# Nanobody design against a Runella nucleotidyltransferase domain

The target was a polymerase beta nucleotidyltransferase domain-containing protein from Runella.

Target sequence: MQSLTTIIQYLENSLFFQTYNLEKIGIFGSVAREEDANDLDLLIDGDPSDFKKWIQFKEKIEADLAIKVDIMFEKYADPIILYRAKKDLIYATRH

Starting nanobody, numbered sequentially: EVQLVESGGGLVQTGDSLRLSCAASGSVGRIDFMAWFRQAPGKQRELVARVSSSGSTTYADFAKVRFTISRDTAKQTVYLQMSSLRPEDTAVYYCIVLTMGFLYWGQGTQVTVSS

The predicted pose of the binder on its target:
Amino acid sequence: MQSLTTIIQYLENSLFFQTYNLEKIGIFGSVAREEDANDLDLLIDGDPSDFKKWIQFKEKIEADLAIKVDIMFEKYADPIILYRAKKDLIYATRH
Amino acid sequence: EVQLVESGGGLVQTGDSLRLSCAASGSVGRIDFMAWFRQAPGKQRELVARVSSSGSTTYADFAKVRFTISRDTAKQTVYLQMSSLRPEDTAVYYCIVLTMGFLYWGQGTQVTVSS
Repeated sequence: MQSLTTIIQYLENSLFFQTYNLEKIGIFGSVAREEDANDLDLLIDGDPSDFKKWIQFKEKIEADLAIKVDIMFEKYADPIILYRAKKDLIYATRH
Repeated sequence: EVQLVESGGGLVQTGDSLRLSCAASGSVGRIDFMAWFRQAPGKQRELVARVSSSGSTTYADFAKVRFTISRDTAKQTVYLQMSSLRPEDTAVYYCIVLTMGFLYWGQGTQVTVSS
């Protein structure tokens, strides 16, 4: 499993923010708590209806980091799940 | 975790009809929308159709006349009725669901249309 620091560096060192028109990417769940994790949970402030974009985004990260990625869109998130996610939330941000 | 299983694909002839199904199972909660994408060999993935929780639909131009998307909310299933199939409709068709804020898609079902 890639470490939290490695994942943040990966996201911030690439053209992800420019390519996918993002200002920040939230990391939550087991990775954000620096625990053993089977997947990488990401919180996105974007429009999920742009399916091509988000398929490419998810597949790129999964290939580069060799981990399953789950994307949660903040606008559509279940309030209870979002509340819990925000307790652990760490952001990778656009430079 | 949510699993999506697409079905209904197969080998058919030009002019035939097919009905694709996609059932969502697992920890499925509120579904915000379901959609169908396709990818032909050597081509980019393209939207076929989308249906929202309110029943609102969106179709790609090539699908507007020949395809119909619908959903069965009780079964958490989305359908794609394809009519007047053409060889250029040959592709892997996959469904996509947004549920509880999370986006999932399946492994797809092959549709092959011979001349």

Every structure and binding effect described here was predicted by computation, not measured.

## 1. L98F/G101R/F102G

These changes fell in the binder's CDR3. L98 had packed on target P48 and Y76, G101 had formed backbone hydrogen bonds with target F73 and Y76, and F102 had lain against target F28, D70, I71, M72 and I81.

The mutant's predicted binding was greatly diminished relative to the parent sequence (the best design so far). No reliable pose emerged. Stripping away the ring at 102 and crowding the backbone at 101 were both plausible causes.

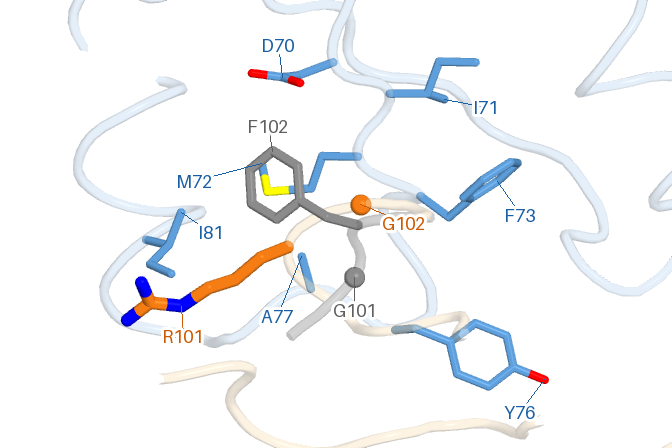
G101R and F102G laid onto the parent pose near target M72, F73 and Y76, with old side chains gray, new ones orange and target residues blue. In every panel, a dashed line is a polar contact in that particular model; the description keeps to bonds found in a majority of the models.

## 2. L103R

In CDR3, L103 had packed on target F51 and F73 while its backbone hydrogen-bonded to target I71.

Predicted binding moved sharply downward, and the mutant could not be placed with confidence. A long, charged side chain was probably a poor match for this aromatic surface.

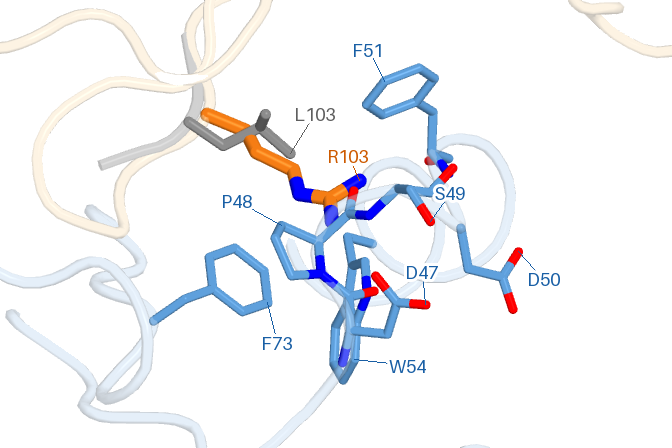
L103R laid onto the parent pose near target F51, W54 and F73.

## 3. F33E/R50I/Y104V

F33 in CDR1 had packed on target P48 and F51, R50 in CDR2 had also met F51, and Y104 in CDR3 had grazed target D70.

Modelled binding trailed far behind that of the parent sequence. E33 and I50 both touched F51, but the P48 contact went and V104 found no steady partner. Binder I96 gained target I55, while binder D32, L47 and M100 lost target Y76, F51 and I81, respectively. A carboxylate beside F51 may have been costly, though it was not tested alone.

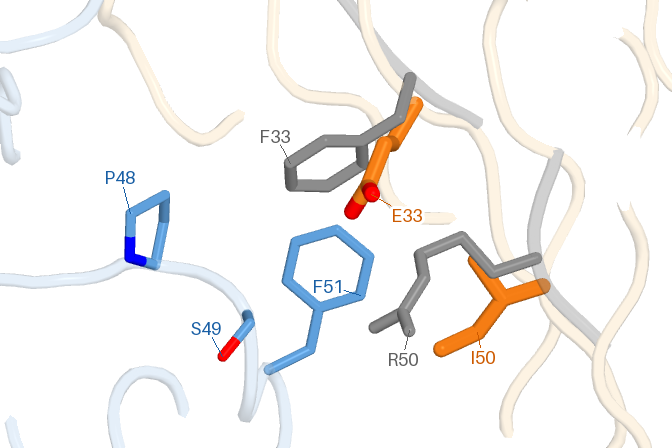
F33E and R50I near target P48, S49 and F51.

## 4. A35M/R50K/M100S

A35 in CDR1 and R50 in CDR2 had both packed on target F51. M100 in CDR3 had rested on target D78 and I81, with a backbone hydrogen bond to D78.

The mutant was predicted to gain affinity and became the parent sequence. M35 packed on F51, K50 hydrogen-bonded to target S49, and S100 kept the backbone bond without the side-chain packing. Binder F33 lost touch with F51. Methionine may have filled the space beside that ring better than alanine, but the gain could not be assigned to any one change.

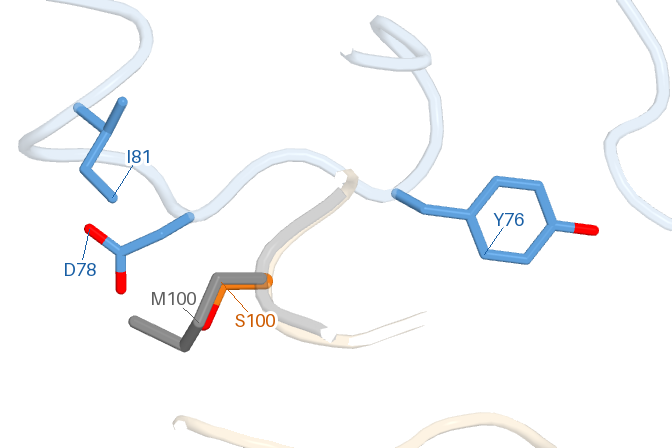
M100S near target Y76, D78 and I81.

## 5. D32L

D32 in CDR1 had packed against Y76, a loop residue of the target.

The change likely made the nanobody a much looser binder. L32 still packed on Y76, so the contacts did not explain the loss. Aspartate may have helped to shape CDR1 or suited a partly exposed position.

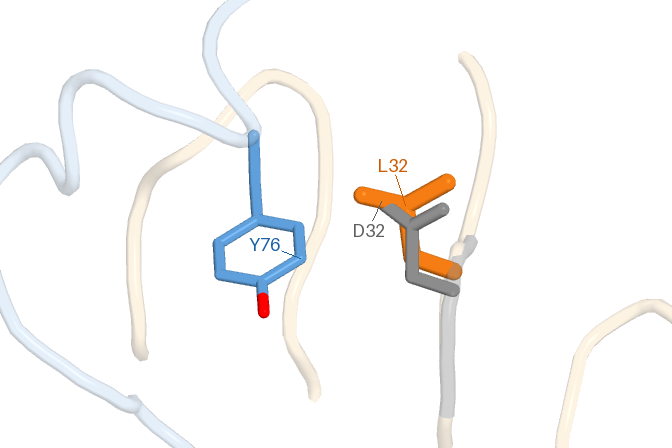
D32L beside target Y76.

## 6. F33Y

This change added a hydroxyl to the CDR1 ring that had packed on target P48.

With F33Y in place, the target was engaged far worse in the model. Y33 left P48 for target F51 and Y76. Binder F37, I96 and L103 gained packing on target K52, I55 and F51, respectively, while binder L47 lost F51 and K50 lost its bond to target S49. Accommodating the hydroxyl may have shifted the interface, and the added contacts evidently did not compensate.

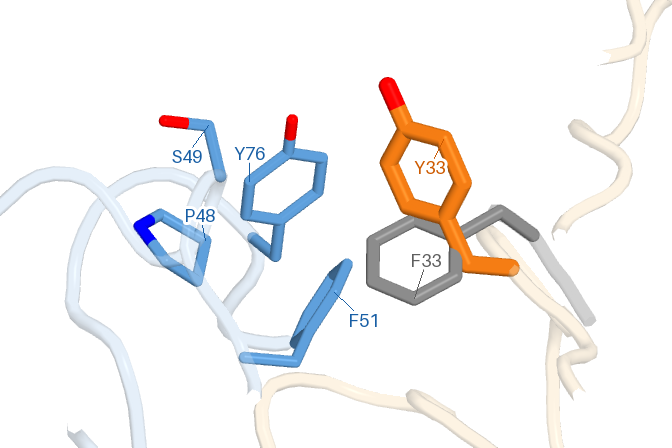
F33Y near target P48, F51 and Y76.

## 7. I96L

In the parent sequence, I96 at the base of CDR3 had made only marginal contact with target F51.

Mutant I96L showed enhanced predicted binding and became the parent sequence, keeping A35M/R50K/M100S. L96 packed on F51. Leucine has the same size and hydrophobicity as isoleucine but branches farther from the backbone, which probably fitted it better to the ring.

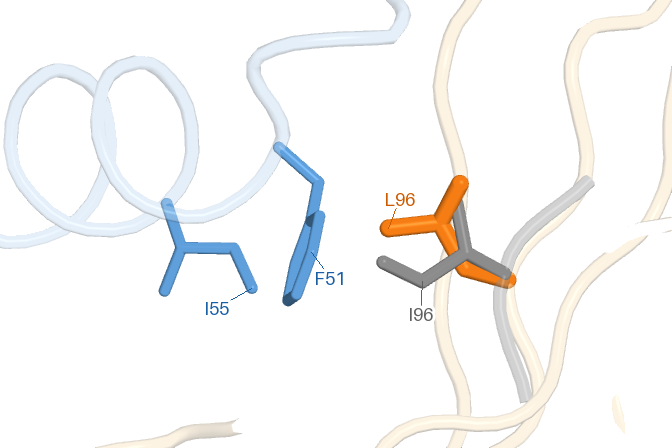
I96L near target F51 and I55.

## 8. K50H/F102I/L103I

K50 in CDR2 had by now only brushed target S49. In CDR3, F102 had spanned target F28, D70, I71, M72 and I81, while L103 had packed on target F73 and bonded to the I71 backbone.

The direction of predicted binding was steeply downward. H50 reached target F51, and I103 touched F51 and F73 but lost the backbone bond. I102 retained only M72, and contacts shifted around binder F33, F37 and R45. Hydrophobicity alone seemed insufficient in this stretch, where the reach of phenylalanine and the backbone pairing may both have mattered.

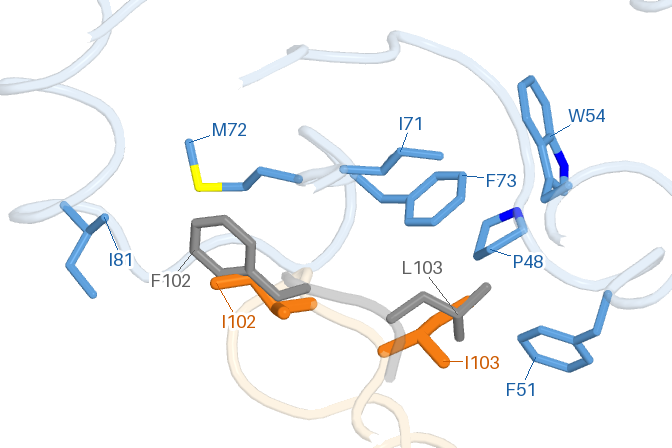
F102I and L103I near target F51, I71, M72 and F73.

## 9. D32E/F102N/Y104H

D32 in CDR1 had touched target Y76. In CDR3, F102 had covered the patch around target F28, M72 and I81, and Y104 had skimmed target D70.

Computed binding fell far short of that of the parent sequence. E32 stayed on Y76, N102 kept only M72, and H104 made no lasting contact. Binder L96 moved from target F51 to I55, S100 lost its bond to target D78, and R45 left target K52. A small amide probably could not cover this largely nonpolar patch, though the other changes may have contributed.

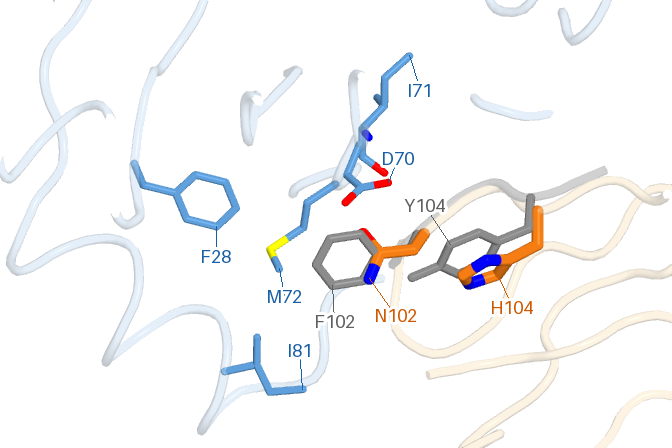
F102N and Y104H near target F28, D70, M72 and I81.

## 10. M35A/S100M/G101N

This mutant restored the starting residues at 35 and 100 and gave 101 a side chain. M35 had packed on target F51, S100 had bonded to the target D78 backbone, and G101 to the backbone of target F73 and Y76.

The mutant was expected to lose much of its affinity, and no dependable pose was found. Since A35 and M100 had been compatible with a pose in the starting design, suspicion fell mainly on N101.

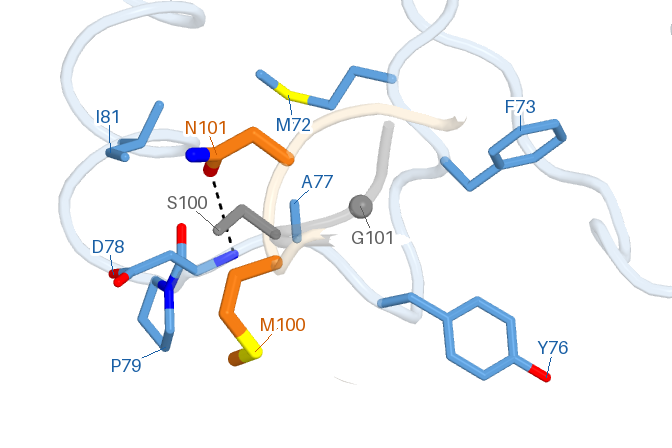
G101N and S100M near target F73, Y76 and D78.

## 11. G101L

Here CDR3's G101, the backbone partner of target F73 and Y76, was changed alone.

G101L likely made the nanobody a far looser binder, and it had no convincing pose. Glycine allows close backbone approach and conformations that other residues resist. Either property could explain this result and would fit the earlier arginine and asparagine mutants.

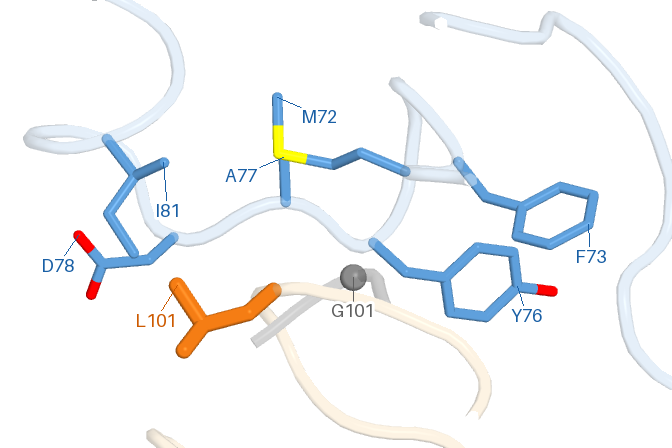
G101L laid onto the parent pose near target F73, Y76 and A77.

## 12. L98V/G101Y/F102D

In CDR3, L98 had packed on target P48 and Y76, G101 had paired with the backbone of target F73 and Y76, and F102 had covered the patch that included target F28 and D70.

With these changes in place, modelled engagement was much worse and the pose was uncertain. Losing the glycine may have been enough, although D102 would also have brought a negative charge near target D70.

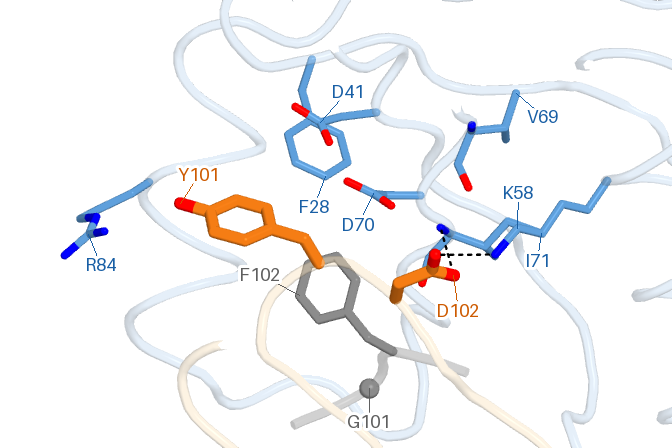
F102D and G101Y, shown with target F28, D70 and I71.

## 13. L96S/G101I/Y104K

Within CDR3, L96 had packed on target F51, G101 had hydrogen-bonded to target F73 and Y76, and Y104 had lightly touched target D70.

The mutant's predicted binding was severely diminished, with no trustworthy pose. Serine probably offered too little surface to F51, and branched isoleucine probably obstructed the backbone pairing at 101, but their effects were not separated.

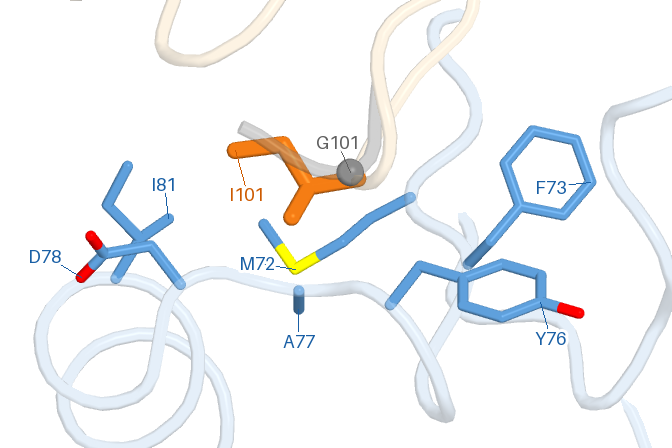
G101I near target M72, F73 and Y76.

## 14. S100R

S100 in CDR3 had held target D78 through a backbone hydrogen bond.

Predicted binding moved downward, though not drastically. R100 packed on target D78 and I81 but lost the hydrogen bond, and no salt bridge appeared despite the opposite charges. The backbone bond was probably worth more than the packing. Length alone was an unlikely cause, because methionine had supported that bond.

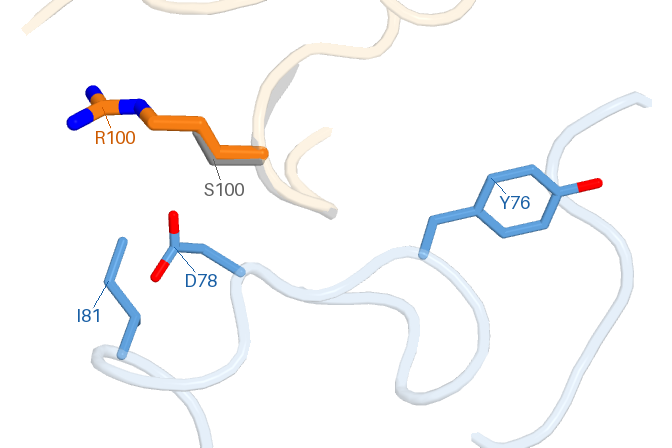
S100R near target Y76, D78 and I81.

## 15. L98Y/L103N/Y104K

In CDR3, L98 had rested on target P48 and Y76, L103 had packed on target F73 and bonded to the I71 backbone, and Y104 had just reached target D70.

Computed binding lagged far behind that of the parent sequence, and the mutant found no well-defined pose. A polar residue at 103 may have suited the aromatic surface poorly, as arginine apparently had. The bulkier Y98 could also have interfered.

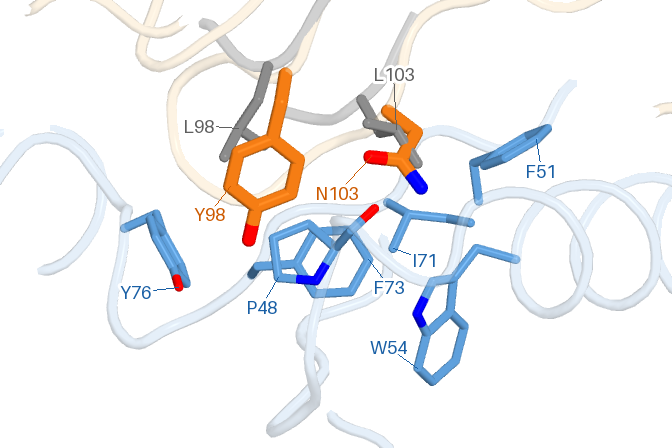
L98Y and L103N laid onto the parent pose near target P48, F73 and Y76.

## 16. F33Y

This CDR1 change was repeated in the parent sequence that now carried L96, where F33 had packed on target P48 and S49.

The mutant was predicted to lose considerable affinity. Y33 exchanged those contacts for target F51. Binder L96 gained target I55 and L103 gained F51, while binder R45 lost target K52 and L47 lost F51. Similar results in both backgrounds suggested that the hydroxyl did not fit beside P48.

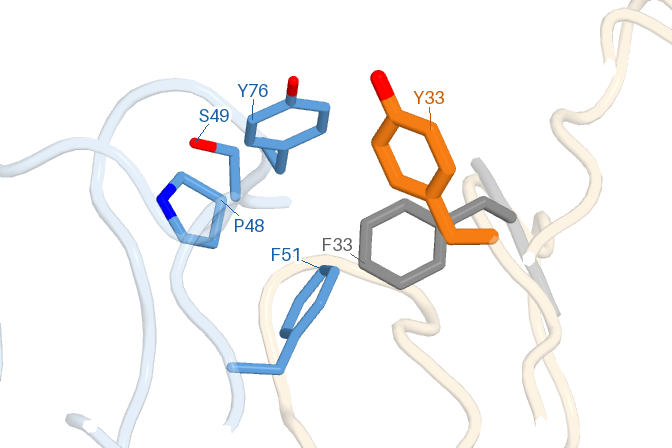
F33Y near target P48, S49 and F51.

## 17. L96K

L96, at the base of CDR3, had packed against F51 on the target's helix.

L96K likely loosened binding substantially, and no confident placement was obtained. Lysine probably put a charge into a nonpolar contact with no partner to offset it.

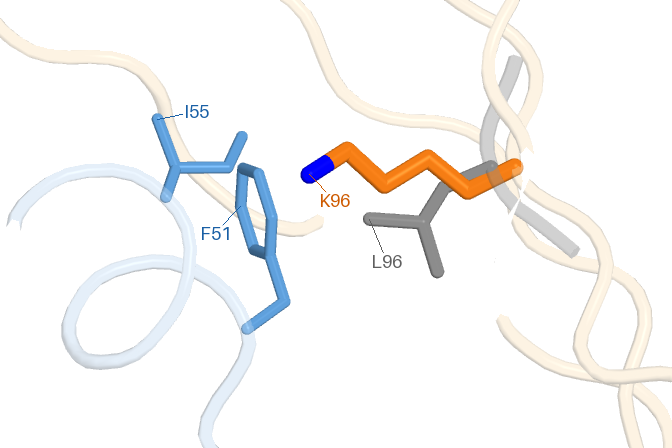
L96K near target F51 and I55.

## 18. D32T/L98T/S100Q

D32 in CDR1 had packed on target Y76. In CDR3, L98 had touched target P48 and Y76, and S100 had bonded to the target D78 backbone.

With these changes in place, predicted engagement was far poorer. T32 had no stable contact, T98 only grazed P48, and Q100 traded the backbone bond for packing on target I81. Binder F33 picked up Y76, but F102 lost I81 and R45 lost target K52. The combined changes probably weakened the hold on the target's Y76–D78 loop.

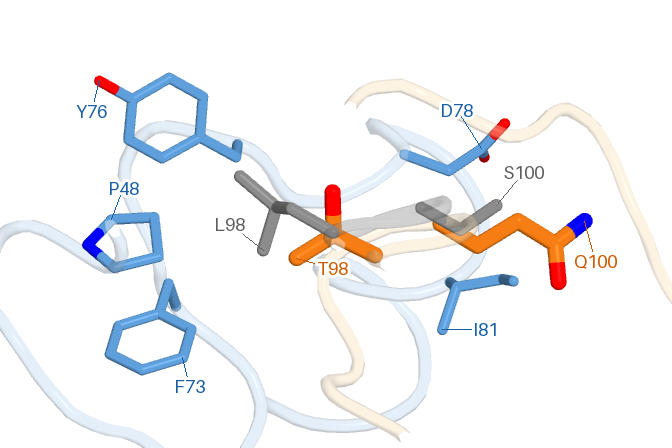
S100Q and L98T near target P48, Y76, D78 and I81.

## The final design and what the predictions favored

The best design was A35M/R50K/I96L/M100S, from mutants 4 and 7. Its predicted binding was far better than that of the starting nanobody, and its interface was modelled with confidence.

Final sequence: EVQLVESGGGLVQTGDSLRLSCAASGSVGRIDFMMWFRQAPGKQRELVAKVSSSGSTTYADFAKVRFTISRDTAKQTVYLQMSSLRPEDTAVYYCLVLTSGFLYWGQGTQVTVSS

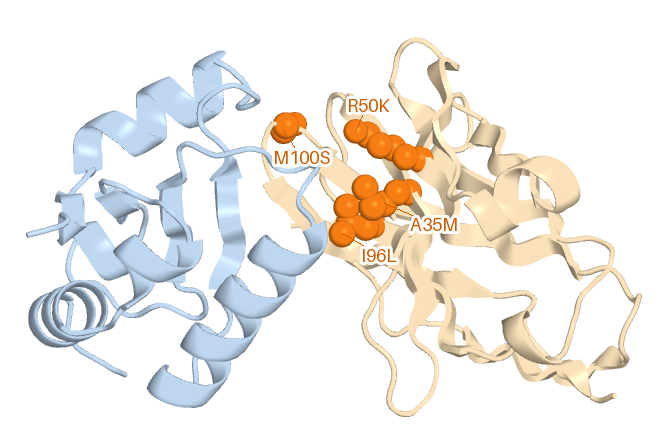
The final complex, with the target pale blue, the binder pale orange and side chains that differ from the start as orange spheres.

The predictions favored a CDR3 that paired its backbone with the target's: binder S100 with D78, G101 with F73 and Y76, and L103 with I71. Glycine was preferred at 101, since every replacement left the pose uncertain, although only leucine was tested alone. At 100, serine was preferred to arginine.

They also favored hydrophobic side chains of particular shapes. Target F51 was surrounded by binder M35, F37, L47 and L96, with leucine outperforming isoleucine at 96. Binder F102 covered the target's F28/M72/I81 patch, L103 met F73, and L98 bridged P48 and Y76. Positions 98 and 102 were changed only in combinations, so the case for their residues was less direct. In CDR1, aspartate was preferred at 32, beside target Y76, and phenylalanine at 33, beside target P48.

The untested framework contacts supplied salt bridges from binder E1 to target K68 and from R45 to E59, along with packing of W105 on target I55 and K58.

The predictions argued against a side chain at 101, positive charge at 96 or 103, a smaller residue at 102, tyrosine at 33, and trading backbone hydrogen bonds for extra side-chain packing.